# Designing a minibinder for a bacterial DUF488 domain-containing protein

Target, a bacterial DUF488 domain-containing protein: MKTGYFKQIDDNLKMGYVSISMYPSKNKNVLFEFKSLAPNWKLDQMLKAKNITETDFEKEYLVQLNYLNANTIFEEINFLTGGKEPILMTHGNKTSFCHRHILAKWFENELGIEIDEFKIGTVKRSNGYMKKITQKRLFENE

Starting minibinder: MTAEERALAIAEEMFESNPDALQALEKRFGVRIRPIDDDDDEETRRRIIRGAGKLLALRNIKDAGPEERRRMQAFLNQ

A model of the two together, with the target as the first chain:
């Protein structure tokens, strides 16, 4: 299982793209949406209006996720994509705050798995962001 | 026509003739499956139909007792 963003999609490659965005994807190669993994609309609007912080968003989004069984959701996603590795997709980009990083960290913590970023590889995720892990970084204790 | 192709055709007809049934399954599982487009190739069409059939299978597993759930889940993981 990986995460990614819709701008990474090559229209000629049929992969296990699954939207976890609250906004519809216009890309026809995205066949499935897991709306239970999208943040609540009001939470997104409050963040955009700067009525809450990114830290507050993360806390509330984690409350939403903690009502779910991570193993059950992981199995359901893999079952739905049927032999194609699931790639959980948003409208984000490489550098911005995104709930996909919070979700990936949640899966990693709950299941003891590693979730790479599609077309980037292994990343360290914290506070709703990612950093690519380089070979130099791999020799460090973080 | 193979048995798999026949099963896919039955699932497609069931969900086309009863769109409310698919919508209820989508709501229950918090999932959405993109409708088939006239421009979709056969691989994409089959993936969409299989997705709909898999939501039905998940409902049947969830409504079954523990023993039946275990048996159905083992079958689906093959």
């Amino acid at each position: 299982m990986k995460t990614g963003y819709f701008k990474q999609i090559d229209d000629n490659l049929k992969m296990g793209y699954v939207s976890i965005s609250m906004y519809p994807s216009k890309n026809k190669n995205v066949l499935f949406e897991f709306k239970s993994l999208a943040p609540n609309w009001k939470l997104d609007q409050m963040l955009k209006a700067k009525n809450i912080t990114e830290t507050d968003f993360e806390k509330e989004y984690l409350v939403q996720l903690n009502y779910l069984n991570a193993n059950t959701i992981f199995e359901e996603i893999n079952f739905l994509t049927g032999g194609k590795e699931p790639i959980l997709m948003t409208h984000g980009n490489k550098t911005s705050f995104c709930h996909r990083h919070i979700l990936a960290k949640w899966f990693e913590n709950e299941l003891g798995i590693e979730i790479d970023e599609f077309k980037i590889g292994t990343v360290k995720r914290s506070n709703g962001y990612m950093k690519k892990i380089t070979q130099k970084r791999l020799f460090e204790n973080e | 026509m193979t048995a798999e192709e026949r099963a896919l055709a039955i699932a497609e007809e069931m969900f086309e003739s009863n769109p409310d049934a698919l919508q209820a399954l989508e709501k229950r599982f918090g999932v959405r499956i993109r409708p088939i487009d006239d421009d979709d190739d056969e691989e994409t069409r089959r993936r969409i139909i299989r997705g709909a059939g898999k939501l039905l299978a998940l409902r049947n597993i969830k409504d079954a007792g523990p023993e039946e759930r275990r048996r159905m889940q083992a079958f689906l993981n093959q």

Every structure and binding outcome here is a computer prediction, not a measurement.

## Mutant 1

Binder I48, in helix 3, rests against target L31. Does I48->M gain or lose predicted affinity compared with the starting design?

Result: Neither; predicted affinity is conserved, and the starting design stays. M48 also lies against target L31, so one hydrophobic side chain apparently stands in for another.

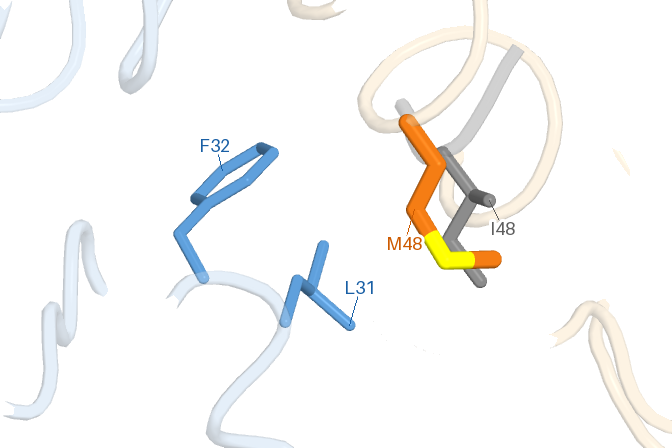
Binder I48->M beside target L31 and F32, with the old side chain gray, the new one orange and target residues blue. The close-ups each come from a single predicted structure, whose polar contacts are dashed; the text goes by what most predictions agree on, which may be fewer bonds.

## Mutant 2

Binder V31, in strand 1, touches target F34, while loop residue I36 has no lasting contact. Binder R47, in helix 3, meets target L31 and K84 and hydrogen-bonds to the M15 backbone. If we make V31->S + I36->A + R47->M, do we lose affinity?

Result: Yes, predicted affinity falls sharply. No reliable complex emerges, so neither contacts nor any single substitution can be blamed.

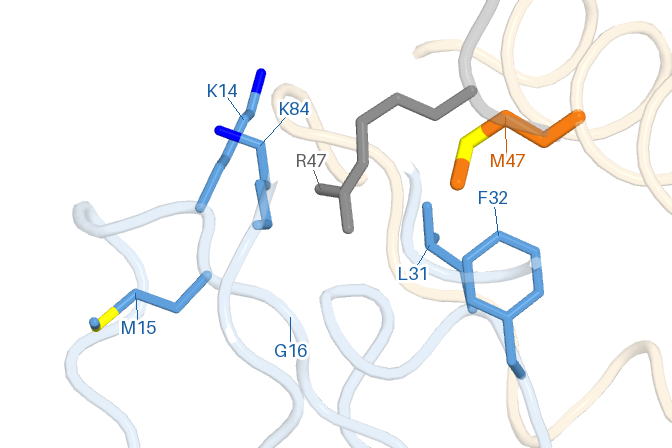
Binder R47->M, overlaid on the earlier pose, near target M15, L31 and K84.

## Mutant 3

Binder V31 sits against target F34, and binder N77, in helix 4, has no regular partner. What is the effect of V31->S + N77->Y on binding?

Result: Negative, as modelled. Y77 reaches target F79, but S31 only grazes target E33. Binder G30 loses its backbone hydrogen bond to target K35, and binder R32 its packing on target E33 and K35, suggesting a loosened strand.

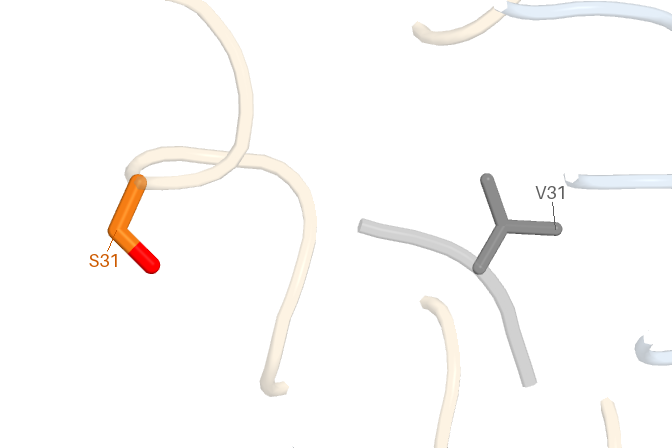
Binder V31->S, with no target residue near enough to draw.

## Mutant 4

Binder R47 and I48 both touch target L31, and R47 also reaches target K84 and the M15 backbone. Should R47->M + I48->M be avoided?

Result: Not necessarily; the prediction is neutral, and the starting design stays. Both methionines cover target L31, and M47 still meets target K84. The hydrogen bond to target M15 is gone, so the arginine's nonpolar stem may matter more than its charged tip.

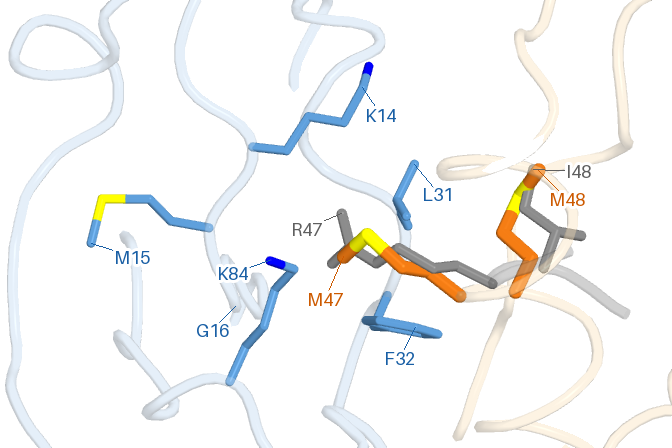
Binder R47->M + I48->M near target M15, L31 and K84.

## Mutant 5

Binder loop residue D41 forms a salt bridge with target K14. Binder A57, in helix 3, touches target F79, while Q73, in helix 4, has no persistent contact. Is D41->Q + A57->V + Q73->N bad news for binding?

Result: Yes, predicted binding suffers badly, and the binder cannot be placed with confidence. Losing the salt bridge or crowding target F79 could be responsible.

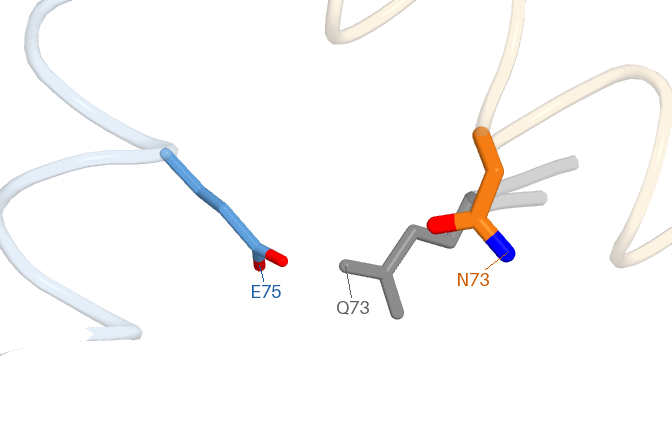
Binder Q73->N, overlaid on the earlier pose, near target E75.

## Mutant 6

Binder F29, in helix 2, brushes target E76. The loop backbone at binder G30 hydrogen-bonds to target K35 and S36, and binder I48 meets target L31. Does F29->R + G30->W + I48->D gain or lose affinity?

Result: It loses much of its predicted affinity, leaving no dependable pose. Tryptophan may not fit a turn built around glycine, and aspartate puts a charge against a leucine.

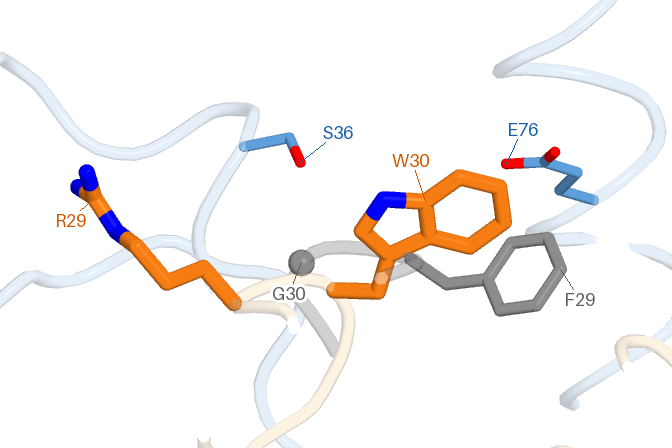
Binder F29->R + G30->W near target S36 and E76.

## Mutant 7

Binder R32, in strand 1, pairs its backbone with target E33 and leans on E33 and K35. Binder D39, in a loop, skims target K28, and binder L76, in helix 4, skims target F79. If we make R32->H + D39->E + L76->Y, do we lose affinity?

Result: No, predicted affinity is kept, and the starting design stays. H32 preserves the arginine's contacts, probably because backbone pairing tolerates different side chains. E39 remains peripheral, and Y76 settles against target F79 with no net gain.

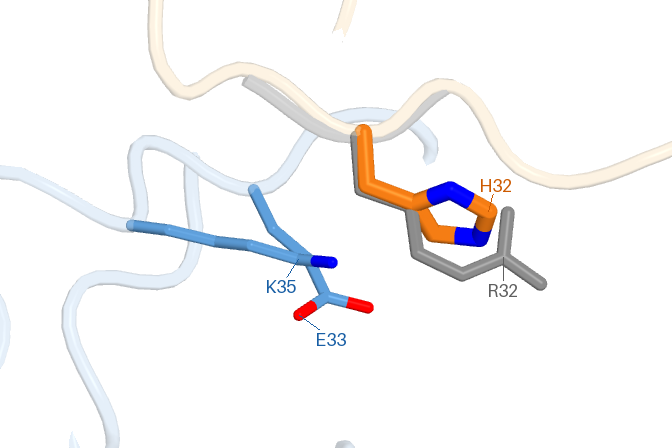
Binder R32->H beside target E33 and K35.

## Mutant 8

Binder loop residue R34 lies against target K28 and L31 and hydrogen-bonds to both backbones. Nearby binder D37 makes a salt bridge with target K28. What is the effect of R34->E + D37->F?

Result: Negative, and strongly so in the prediction, with no trustworthy pose. Glutamate cannot donate arginine's side-chain hydrogen bonds and phenylalanine cannot form a salt bridge, so the loop may lose its hold.

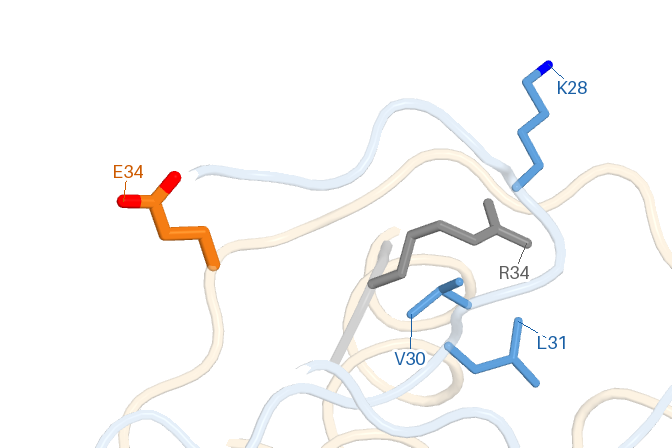
Binder R34->E, overlaid on the earlier pose, near target K28, V30 and L31.

## Mutant 9

Binder F29 brushes target E76, and binder R34 holds target K28 and L31. Binder T44, in helix 3, hydrogen-bonds to target K14 and touches L31. Should F29->Q + R34->M + T44->W be avoided?

Result: Yes, predicted binding drops steeply, and the pose is uncertain. Methionine lacks arginine's hydrogen-bonding tip, and tryptophan may be too bulky for threonine's place.

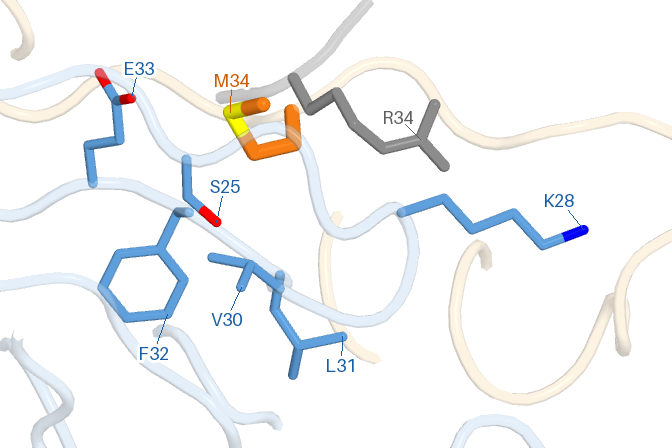
Binder R34->M near target K28, L31 and E33.

## Mutant 10

Binder N18 sits in a loop and makes no lasting contact with the target. Is N18->D bad news for binding?

Result: No, good news: predicted binding rises, and this becomes the best design so far. D18 also has no regular partner. Binder V31 gains target L80, binder L55 gains target E76, and binder A57 leaves target F79. Those shifts also occur in neutral mutant 1, so the contacts do not explain the gain.

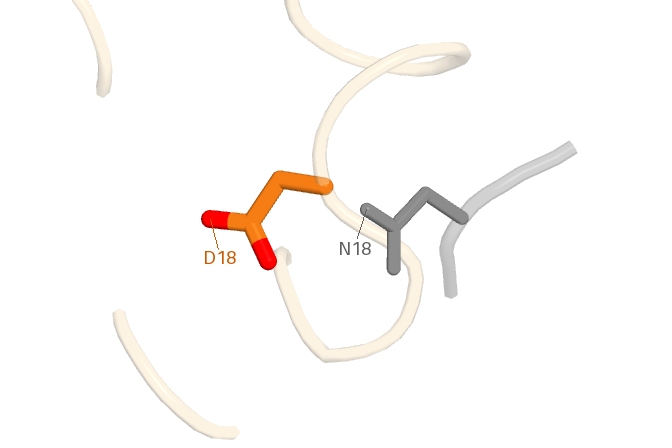
Binder N18->D, with no target residue near enough to draw.

## Mutant 11

Binder T44, R47 and I48 all touch target L31, with T44 hydrogen-bonded to target K14 and R47 to the M15 backbone. Does T44->I + R47->L + I48->S gain or lose affinity against the best design so far?

Result: It loses predicted affinity by a wide margin, and no convincing complex forms. The substitutions remove hydrogen-bonding groups and shrink position 48, probably spoiling the fit around target L31.

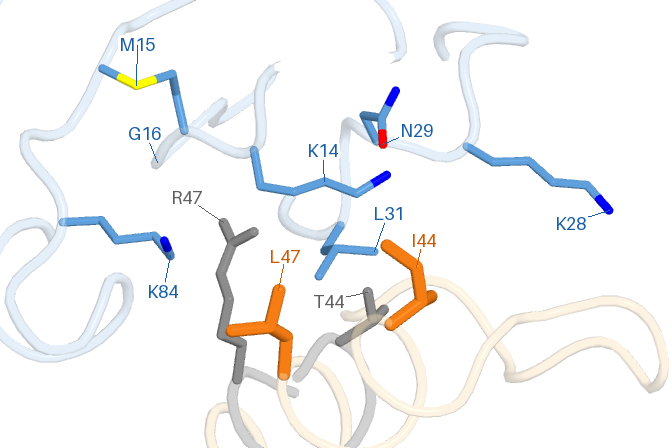
Binder T44->I + R47->L near target K14, M15, L31 and K84.

## Mutant 12

Binder E26, in helix 2, only grazes target K35. Binder R47 contacts target M15, L31 and K84. If we make E26->A + R47->M, do we lose affinity?

Result: No, we gain predicted affinity, and both substitutions join N18->D in the best design so far. A26 has no regular contact, while M47 nestles among target K14, L31 and K84. Binder E43 adds packing on target K14, and binder K54 hydrogen-bonds to the target F79 backbone. An uncharged side chain may suit the flanking lysines, but R47->M brings no gain in mutant 4, so the credit stays with the pair.

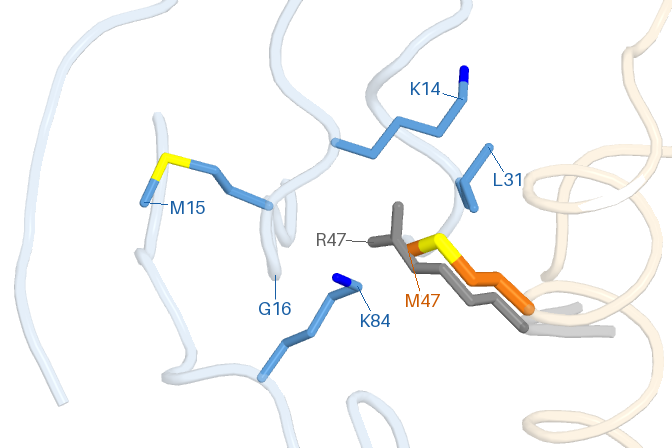
Binder R47->M among target K14, L31 and K84.

## Mutant 13

Binder V31 now rests on target F34 and L80, and binder N77 skims target F79. What is the effect of V31->S + N77->Y in this setting?

Result: Negative, with a large predicted loss. Y77 lies against target E75 and F79, but S31 only brushes target E33, F34 and K35, and binder R32 slips off K35. As in mutant 3, the strand seems less well seated, though either substitution could cause that.

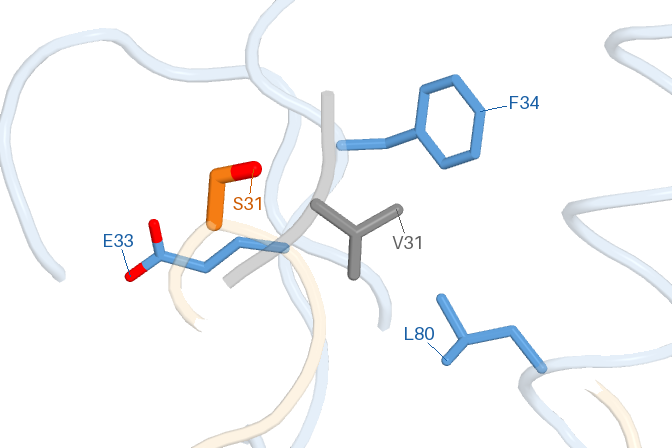
Binder V31->S near target E33, F34 and L80.

## Mutant 14

Binder G30 shares a backbone hydrogen bond with target K35, and binder I33, in strand 1, sits against target F32. Should G30->L + I33->S be avoided?

Result: Yes, predicted binding plunges, and no reliable pose remains. Leucine may strain the turn, while serine gives up hydrophobic contact with target F32.

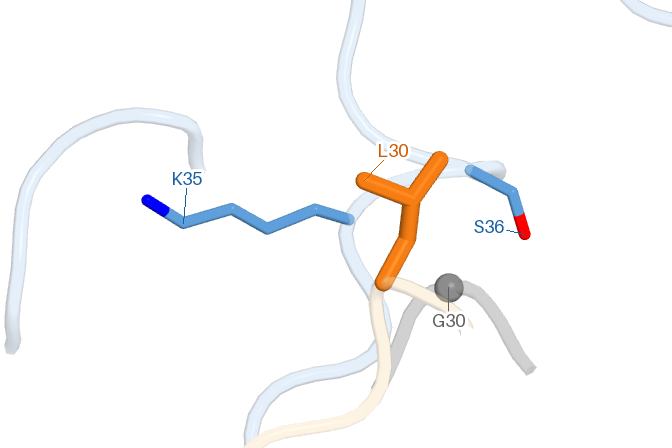
Binder G30->L near target K35 and S36.

## Mutant 15

Binder V31 touches target F34 and L80, binder D37 packs and pairs its charge with target K28, and binder I48 meets target L31. Is V31->S + D37->E + I48->M bad news for binding?

Result: No, good news: predicted binding rises, and all three enter the best design so far. This time S31 stays against target F34 and L80, while E37 keeps the salt bridge and M48 the leucine contact. Binder F29, I33 and K54 gain packing on target E76, L80 and G82, respectively, though binder R34 no longer lies along target K28. Serine can evidently fit here, so its earlier partners may account for the losses. No one substitution can claim the gain.

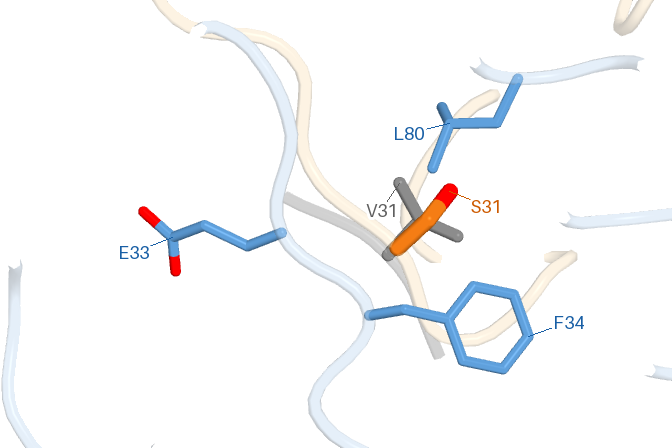
Binder V31->S beside target E33, F34 and L80.

## Mutant 16

Binder G30 hydrogen-bonds through its backbone to target K35, and binder L76 now rests on target F79. Does G30->Q + L76->M gain or lose affinity?

Result: It loses predicted affinity heavily. Neither new residue keeps a lasting contact, and a salt bridge from binder K62 to target E76 does not compensate. Every mutant replacing G30 fares badly, suggesting that the turn needs glycine, although each carries other substitutions.

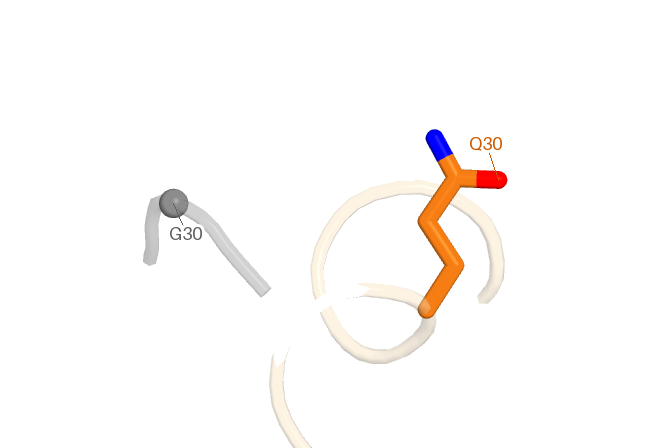
Binder G30->Q, with no target residue near enough to draw.

## The final design

Mutant 15 is the overall best, carrying N18->D + E26->A + V31->S + D37->E + R47->M + I48->M. Its interface is confidently modelled, and it is predicted to bind far better than the start.

Final sequence: MTAEERALAIAEEMFESDPDALQALAKRFGSRIRPIEDDDDEETRRMMIRGAGKLLALRNIKDAGPEERRRMQAFLNQ

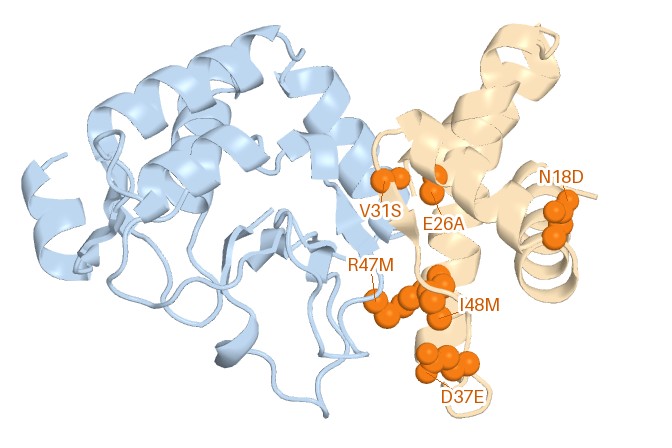
The final complex, with the target pale blue, the binder pale orange and the changed side chains as orange spheres.

## What this target wants

The predictions favor a binder strand whose backbone pairs with target L31, E33 and K35. On the binder, that means glycine at 30, hydrophobic I33 against target F32 and L80, and R34 reaching the target K28 backbone. Position 32 accepts arginine or histidine, and 31 takes valine or, in some settings, serine.

Around target L31, they favor binder T44, methionine or arginine at 47, and methionine or isoleucine at 48. Acidic binder residues at 37, 39, 41 and 43 complement target K28, K14 and K84. Binder K54, L55, L58 and L76 supply nonpolar surface for target F79 and L80.

The predictions disfavor replacing binder G30 or R34, small polar residues at 33 or 48, larger hydrophobic ones at 44, removing the charge at 37 or 41, and pairing V31->S with N77->Y. These cautions all come from combined substitutions, so each single position remains uncertain.